Student: What is the starting design, and how does it sit on its target?
The target is the tRNA threonylcarbamoyladenosine biosynthesis protein TsaE from an Elusimicrobiota bacterium: MPPRRFTSRSEQKTMALAKKILDICMTKNIRLILLSGNLGSGKTVFVRGLAKAMGVKRPVKSPSFVLIQEYQGAKANLVHADLYRLDKAPDLEGIGLSEYLENPKNIVAIEWAEKLPPAWPIPAKTLTLSFHPGRTNNRRVIHIKTFPLLISKV
The starting minibinder is: MTDHLVEYNGFSARVRLPDRVRPLAILDRAFRRLFRRMRRALGGDVEPEDAPILRAQFIHQIRELQR

Backbone model:
């Protein structure tokens, strides 16, 4: 199981956490990762760590202007969304976010997930990371939680 | 009426719903009852700020099962 709290002192540590988180996601079939925290808190560094662990060859940059970027990995695809520039609930169907989540080959990482509308459907098991400042500028405290809700007919 | 088995971090419960529930209010009430049970069983592992995510997962999965 992932730790509930992780203290990171460097980009290298944040990327190492991403590798651990990816392993958990693959084992538990978690395909949605929600990232929250202020600008410069390490969210994009975490996504680069995911991409590296997934075997993505292309450089990963925040997609804030285009909202969503796809990256082909070795075993799964990374879909990176950044909602920073959204002022109001976006047309998430128009940009295809729900369709990306319904494809079982995709792992979807969403930066600025607090901007999602409250009623937005979550069709996948979910993991959240909240990036908080630590005691010094180079430290981050990352709060981690999984939401493995499963409902079946009896 | 159909029984649904809900599983979350070792907690399990049955939720009985009509086979074709369309009104969101019915699903919201069922979720609120379920969430209270989850909080009693799991304590600090389920917190009030978790409700929006769990509610969205609950509503989505119930609607998928009723299709």
């Amino acid at each position: 199981m992932p730790p509930r709290r992780f203290t990171s002192r460097s980009e290298q540590k944040t990327m190492a956490l991403a590798k651990k988180i990816l392993d958990i996601c693959m084992t538990k079939n978690i395909r949605l990762i929600l990232l929250s925290g202020n600008l410069g808190s390490g969210k994009t560094v975490f996504v680069r760590g995911l991409a590296k662990a997934m075997g993505v060859k292309r450089p990963v940059k925040s997609p804030s202007f285009v909202l969503i970027q796809e990256y082909q990995g070795a075993k799964a695809n990374l879909v990176h969304a950044d909602l920073y520039r959204l002022d109001k609930a976006p047309d998430l169907e128009g940009i295809g976010l729900s369709e990306y989540l319904e494809n079982p080959k995709n792992i979807v990482a969403i930066e600025w997930a607090e901007k999602l509308p409250p009623a937005w459907p979550i069709p996948a098991k979910t993991l959240t990371l909240s990036f908080h400042p630590g005691r010094t500028n180079n430290r981050r405290v990352i709060h981690i939680k999984t939401f493995p809700l499963l409902i079946s007919k009896v | 009426m159909t029984d649904h088995l809900v599983e979350y971090n070792g907690f399990s419960a049955r939720v009985r719903l009509p086979d074709r529930v369309r009104p969101l209010a019915i699903l919201d009430r069922a979720f609120r009852r379920l969430f209270r049970r989850m909080r009693r069983a799991l304590g600090g592992d389920v917190e009030p700020e978790d409700a929006p995510i769990l509610r969205a997962q609950f509503i989505h999965q119930i609607r998928e099962l009723q299709r």

Tutor: The complexes are computed, and every effect on binding is judged from them, not measured. The binder's first strand pairs with the target's C-terminal strand, Leu150 to Val154. Its second helix lies against target Ile122, Phe147, Leu149 and Ile151, while binder Asp45 and Asp50 form salt bridges with target Arg4 and Lys145. Mutations are always in the binder, and residues numbered above 100 are the target's. The parent is the best design so far.

Student: Asn9, in a loop, touches Pro148. Leu65, in the second helix, lies on Ile151, Ser152 and Lys153. Does Asn9→Tyr with Leu65→Ala enhance affinity?

Tutor: No, predicted affinity is greatly diminished, and no reliable complex emerges. Alanine offers little surface and tyrosine may crowd the loop, but their effects can't be separated.

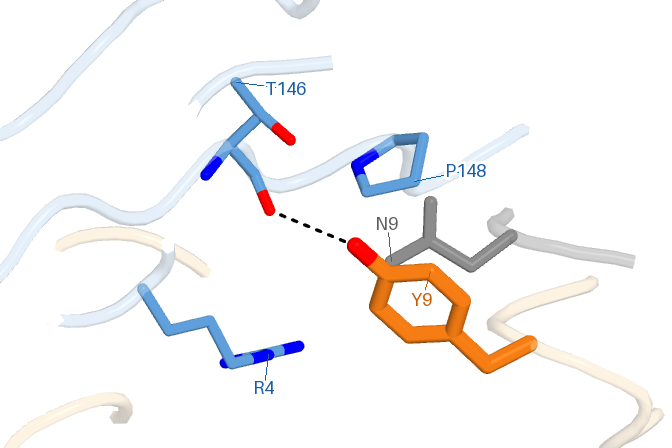
Asn9→Tyr near target Arg4, Thr146 and Pro148, with the old side chain gray, the new one orange and target residues blue. These views use one predicted model apiece and draw its polar contacts as dashes; the discussion ignores those that don't recur across predictions.

Student: Tyr8, on the first strand, covers Phe147 to Leu149 and hydrogen-bonds to Thr146's backbone. Helical Gln57 touches Ile122 and Leu149 and bonds to the backbone of Ala124 and Phe147. Tell me if Tyr8→Leu, Gln57→Val and Leu65→Met compromise binding.

Tutor: Yes, severely, by prediction, leaving the placement uncertain. Neither leucine nor valine can replace those side-chain hydrogen bonds, which may contribute.

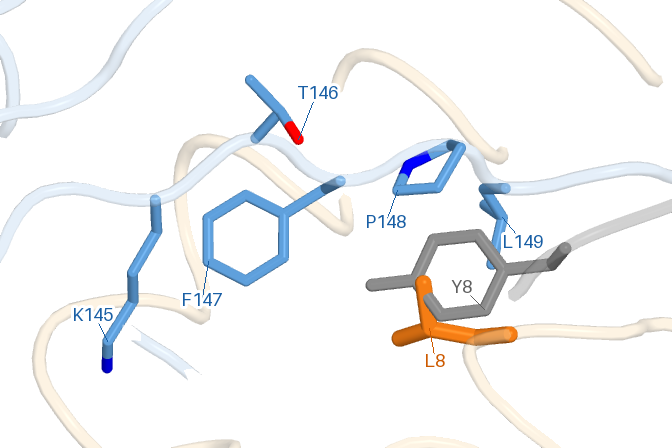
Tyr8→Leu beside target residues Lys145 to Leu149.

Student: Leu54, in the second helix, rests on Phe147 and Leu149. After Tyr8→Met and Leu54→Ile, does the binder bind more or less avidly?

Tutor: More avidly, the model suggests, so this becomes the parent. Met8 and Ile54 keep their predecessors' packing partners, and the Thr146 bond proves dispensable. Binder Val6 gains Leu149, Leu24 reaches Pro118, and Glu49 bonds to Ser130, though a few other contacts go. The pair may let the binder settle better against this hydrophobic patch.

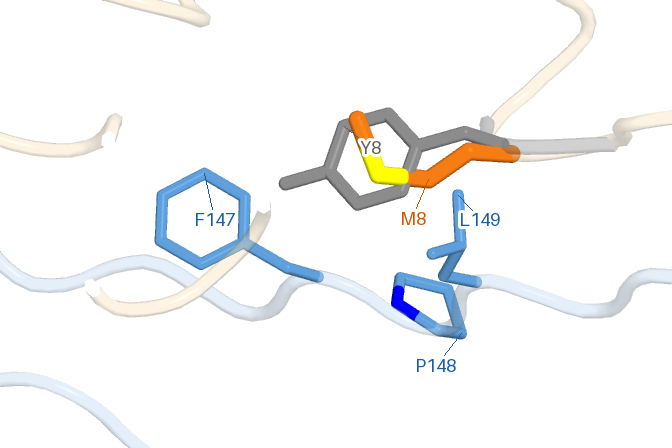
Tyr8→Met by target Phe147, Pro148 and Leu149, with the old binder superimposed on the new pose.

Student: Leu5 pairs backbones with Ser152. His60, in the second helix, now touches Ala119 and Pro121 and hydrogen-bonds to Ala119's backbone. Rate Leu5→Ala with His60→Ile for affinity.

Tutor: Strongly negative, most likely, in the prediction. Ala5 keeps the pairing and Ile60 the packing, but the Ala119 bond goes, and binder Val6 and Ile54 leave Leu149. Losing that polar anchor may loosen the fit.

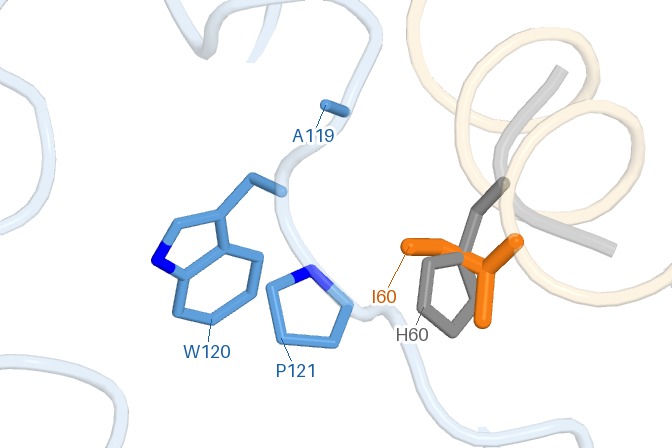
His60→Ile beside target Ala119, Trp120 and Pro121.

Student: Loop residue Asp45 bridges to target Arg4. Helical Asp50 bridges to Lys145 and touches Phe147. Following Asp45→Lys and Asp50→Glu, how does the binder compare with the parent?

Tutor: It is predicted to bind far worse, with no dependable pose. Lys45 would face a like charge, a plausible cause, although the longer Glu50 may also matter.

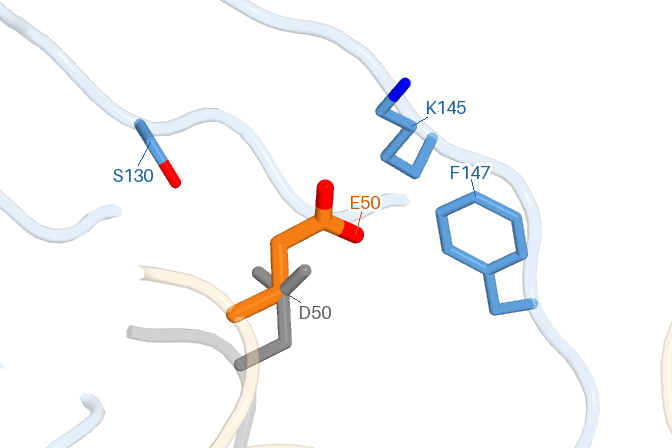
Asp50→Glu near target Ser130, Lys145 and Phe147.

Student: Gly44, in that loop, only grazes Lys145. True or false: Gly44→Tyr, with His60→Asp at the Ala119 contact, would boost affinity.

Tutor: False; predicted affinity goes down. Tyr44 adds no real contact, and Asp60 keeps only Pro121. A carboxylate can't donate a hydrogen bond to a backbone carbonyl, which may explain the lost Ala119 link.

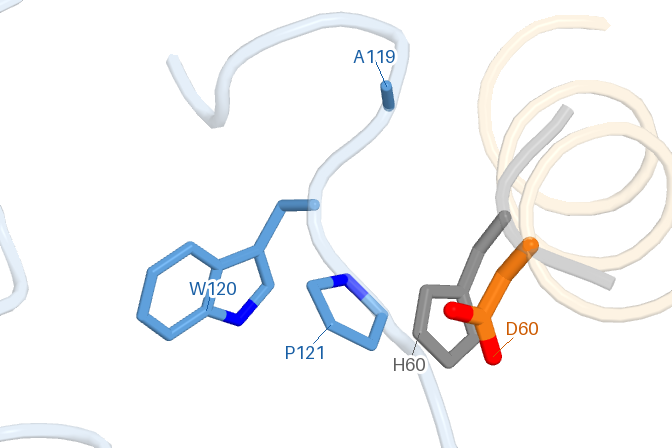
His60→Asp beside target Ala119, Trp120 and Pro121.

Student: Glu7 pairs backbones with Leu150, and helical Ile53 nestles against target Leu34, Ile122 and Thr128. Does Glu7→Arg with Ile53→Trp improve on the parent?

Tutor: No, modelled affinity is much diminished. Arg7 keeps the pairing. Trp53 trades Ile122 for Ala113, Glu114 and Phe147, while binder His60 loses Ala119 and Leu24 loses Pro118. The large ring may displace the helix, so touching more residues needn't help.

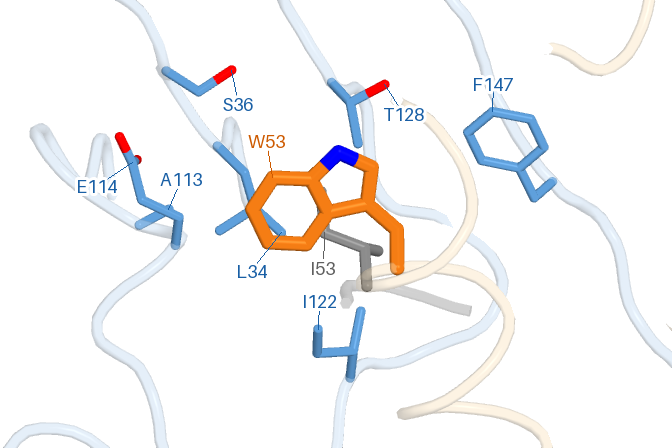
Ile53→Trp among target Leu34, Ala113, Glu114, Ile122, Thr128 and Phe147.

Student: Leu24, in the first helix, touches Pro118, next to His60's partner Ala119. Do Leu24→Met and His60→Thr compromise binding?

Tutor: Yes, predicted binding is compromised. Met24 merely brushes Ala119, and Thr60 retains only Pro121. Binder Ala56 and Gln57 gain contacts nearby, apparently too little to offset the looser hold on this target loop.

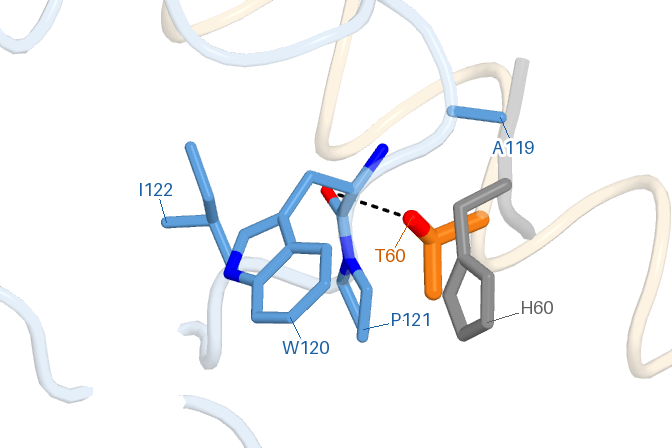
His60→Thr beside target residues Ala119 to Ile122.

Student: Loop residue Glu47 forms a salt bridge with Lys145. After Glu47→Thr, plus Asn9→Phe at Pro148 and Leu24→Asp at Pro118, is binding more or less avid?

Tutor: Much less avid, it seems from the model. Phe9 still touches Pro148, but Asp24 has no stable partner and Thr47 hardly reaches Lys145. Giving up both a salt bridge and a hydrophobic contact probably hurts.

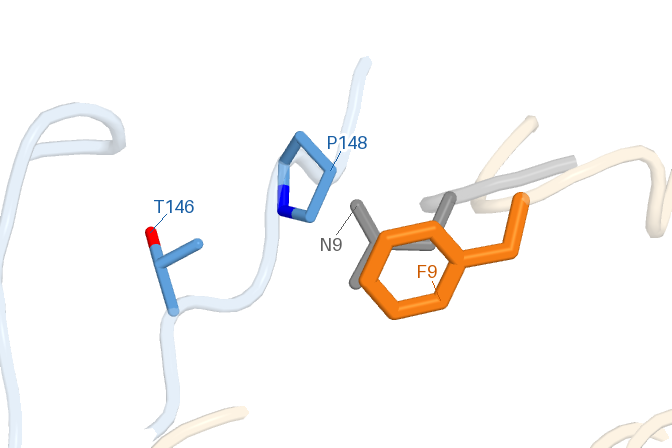
Asn9→Phe beside target Thr146 and Pro148.

Student: In the second helix, Glu49 hydrogen-bonds to Ser130 and His132, Phe58 lies on Ile151, and Ile59 on Ala119. Rate Glu49→Asp, Phe58→Gly and Ile59→Met.

Tutor: Very negative, the prediction says. Asp49 loses its bonds and Gly58 scarcely meets the target, although Met59 adds Pro118. Glycine strips cover from Ile151 and tends to destabilize helices, making it a suspect.

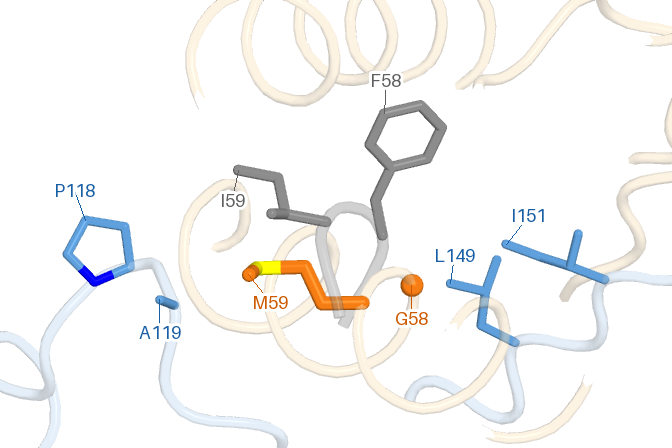
Ile59→Met and Phe58→Gly near target Pro118, Ala119, Leu149 and Ile151.

Student: Asp3 touches Val154 and pairs with its backbone. With Asp3→Ile, plus Glu47→Tyr at Lys145 and His60→Val at Ala119, how does binding compare?

Tutor: It is expected to be far worse than the parent's. Ile3 preserves the Val154 contacts, but Tyr47 forfeits the salt bridge and Val60 the hydrogen bond. Those polar losses seem the likelier cause.

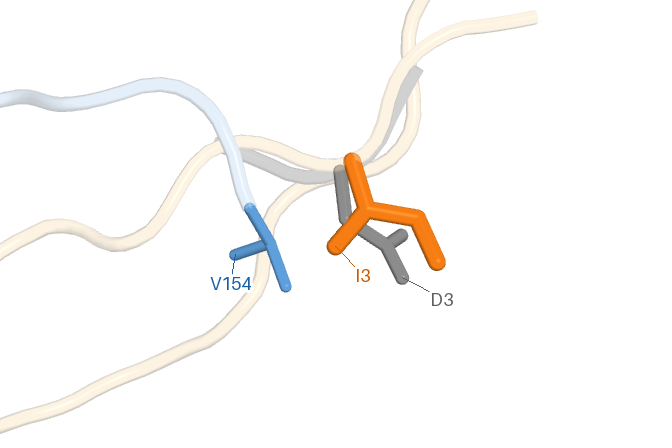
Asp3→Ile beside target Val154.

Student: Arg14, on the second strand, touches Val154, and helical Ala56 skims Pro117, Ala119, Trp120 and Ile122. True or false: Arg14→Phe and Ala56→Glu, with Glu49→Lys at Ser130 and His132, would boost affinity.

Tutor: False; computed affinity plunges, and no trustworthy pose remains. Glu56 would bring charge to a largely nonpolar surface, and Lys49 would add positive charge near Lys145, but both explanations are guesses.

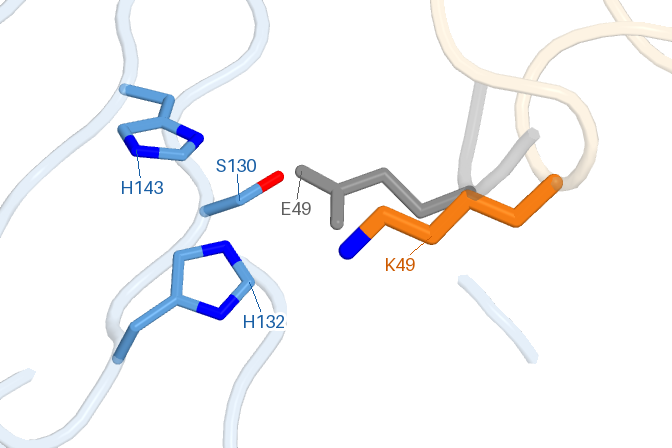
Glu49→Lys near target Ser130, His132 and His143.

Student: Take the positions facing Val154, Ser130 and Ile151 again. Do Asp3→Gln, Glu49→Gln and Phe58→Pro enhance affinity?

Tutor: No, it is predicted to be sharply diminished, with the docking unresolved. Proline within a helix breaks backbone hydrogen bonding, so Pro58 may distort the binding face.

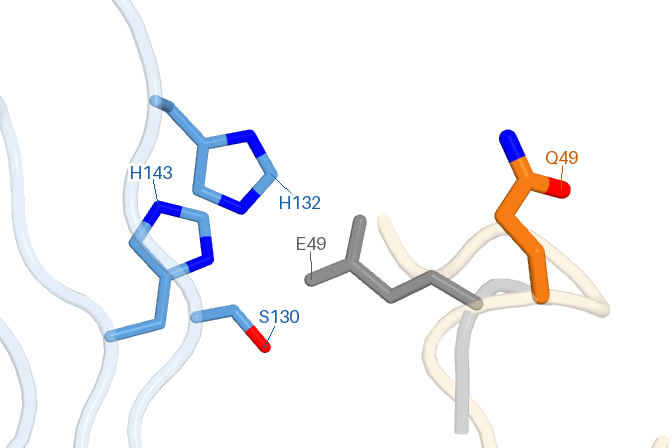
Glu49→Gln near target Ser130, His132 and His143, with the mutant superimposed on the parent's pose.

Student: His4, on the first strand, touches Ile151. Tell me if His4→Leu, with Glu49→Asp at Ser130 and His132 and Asp50→Asn at Lys145, compromises binding.

Tutor: It doesn't; it strengthens predicted binding, and this is the new parent. Leu4 contacts both Ile151 and Lys153, plausibly suiting their nonpolar surfaces. Asn50 swaps the salt bridge for a hydrogen bond to Lys145, while binder Gly44 bonds to Lys145 and Glu47 to His143. Asp49 barely engages, so Glu49's bonds look expendable. No single mutation can take the credit.

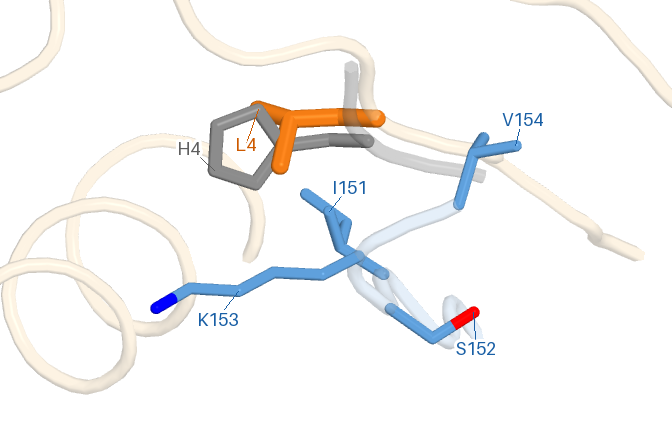
His4→Leu beside target residues Ile151 to Val154.

Student: Asn9 now bonds to Thr146's backbone as well as touching Pro148. Helical Gln61 touches Ile151 and bonds to its backbone and Leu149's. After Asn9→Asp and Gln61→Asn, is binding more or less avid?

Tutor: Far less avid, as modelled. Asp9 disengages, and Asn61 touches Ile151 without the hydrogen bonds. Even these conservative swaps seem to matter: aspartate lacks the amide donor, and asparagine probably falls short.

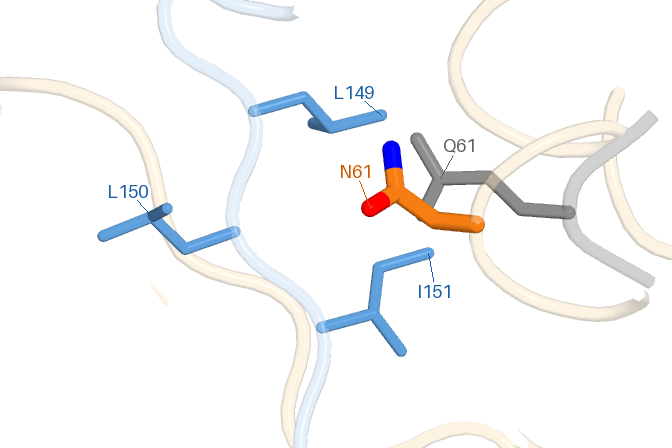
Gln61→Asn beside target Leu149, Leu150 and Ile151.

Student: Glu47 now engages His143 and Lys145. Rate Glu47→Asp, together with Glu7→Lys at Leu150 and His60→Ser at Ala119.

Tutor: Heavily negative, by prediction, with no credible complex. Asp47 and Ser60 may be too short for their partners, though the charge reversal at position 7 could also contribute.

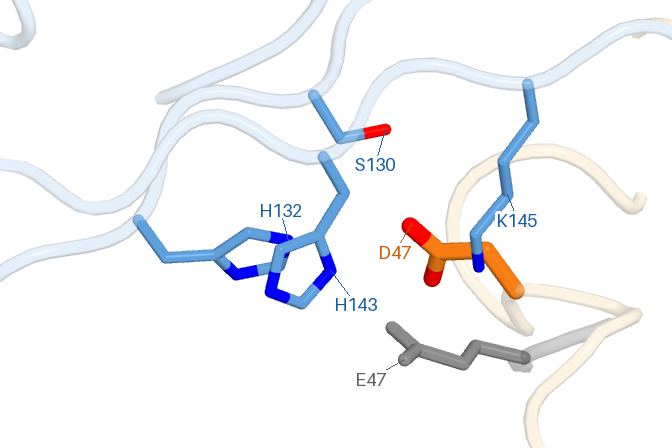
Glu47→Asp near target Ser130, His132, His143 and Lys145, with the mutant superimposed on the parent's pose.

Student: Ile53 now contacts target Leu34, Ala113 and Ile122. Gln57 touches Ile122 and Leu149 and bonds to Phe147's backbone. How does Ile53→Leu with Gln57→Met compare with the parent?

Tutor: It binds much worse in the prediction. Both new side chains find hydrophobic partners, but Met57 can't make the backbone bond, and binder Asn9 loses its bond to Thr146. Extra nonpolar contact apparently doesn't compensate.

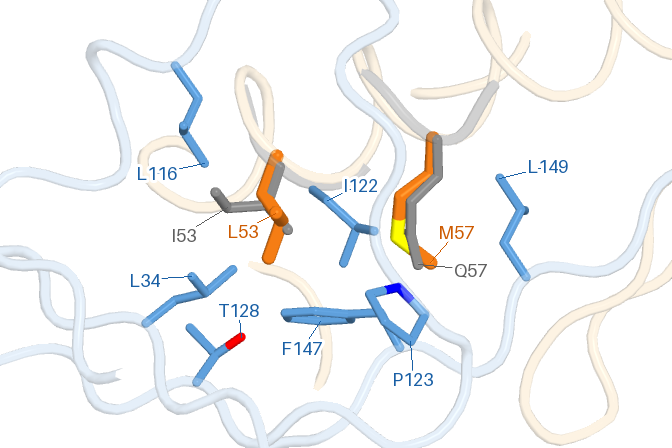
Ile53→Leu and Gln57→Met among target Leu34, Ile122, Thr128, Phe147 and Leu149.

Student: Asp45 still bridges to target Arg4, while helical Ile54 meets Phe147 and Ile62 meets Ile151. True or false: Asp45→Tyr, Ile54→Phe and Ile62→Val would boost affinity.

Tutor: False; expected affinity drops steeply, and the pose is unreliable. Tyrosine can't form the salt bridge, and resizing the two hydrophobic residues may spoil their fit.

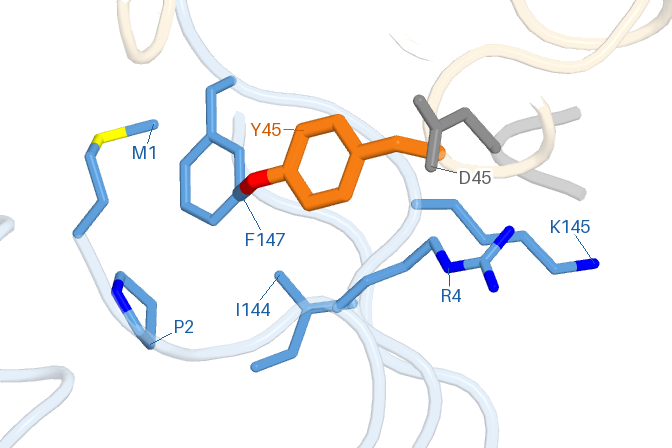
Asp45→Tyr near target Arg4, Ile144, Lys145 and Phe147.

Student: Leu4 and Ile62 both rest on Ile151, and Ile59 on Ala119. Do Leu4→Gln, Ile59→Ala and Ile62→His enhance affinity?

Tutor: No, predicted affinity is greatly diminished, with no convincing placement. All three reduce hydrophobic surface, which probably weakens the packing.

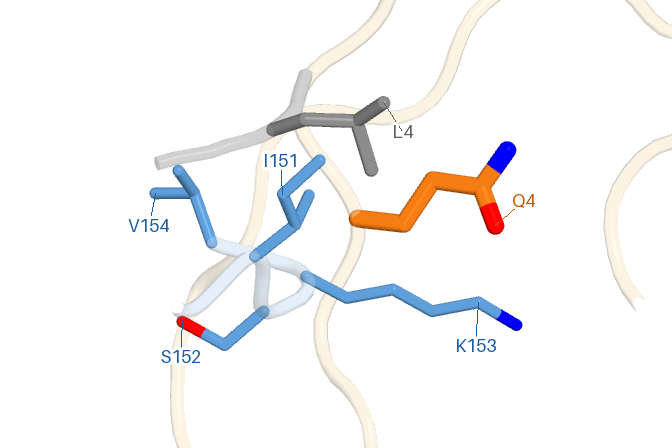
Leu4→Gln beside target residues Ile151 to Val154, with the mutant superimposed on the parent's pose.

Student: Which design comes out best overall?

Tutor: The one carrying His4→Leu, Tyr8→Met, Glu49→Asp, Asp50→Asn and Leu54→Ile. Its interface is confidently modelled, and it is predicted to bind better than the start.
Its sequence is: MTDLLVEMNGFSARVRLPDRVRPLAILDRAFRRLFRRMRRALGGDVEPDNAPIIRAQFIHQIRELQR

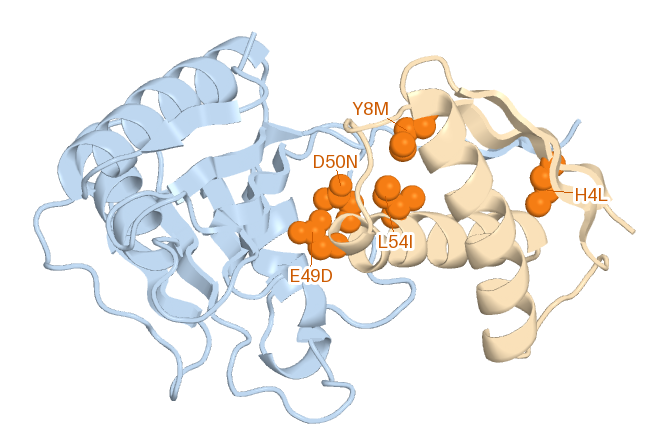
The final complex, with the target pale blue, the binder pale orange and side chains that differ from the start as orange spheres.

Student: So what does this target want from a binder?

Tutor: Every mutant combines mutations, so the lessons for single positions are inferences. The predictions favor backbone pairing from binder positions 3, 5 and 7 to the target's C-terminal strand, flanked by hydrophobic side chains. Binder Leu4, Val6, Phe58, Ile62 and Leu65 surround Ile151, Met8 and Ile54 cover Phe147, and Ile53 fits by target Leu34 and Ile122.

They also favor polar side chains that reach the target's backbone: binder Asn9, Gln57, His60 and Gln61. Acidic Asp45 and Glu47 suit target Arg4 and Lys145, while position 50 can be a neutral amide and position 49 needs no firm contact.

The predictions argue against shortening those polar anchors or making them hydrophobic, adding positive charge near target Arg4 and Lys145, putting a bulky ring at position 53, and placing glycine or proline within the binding helix.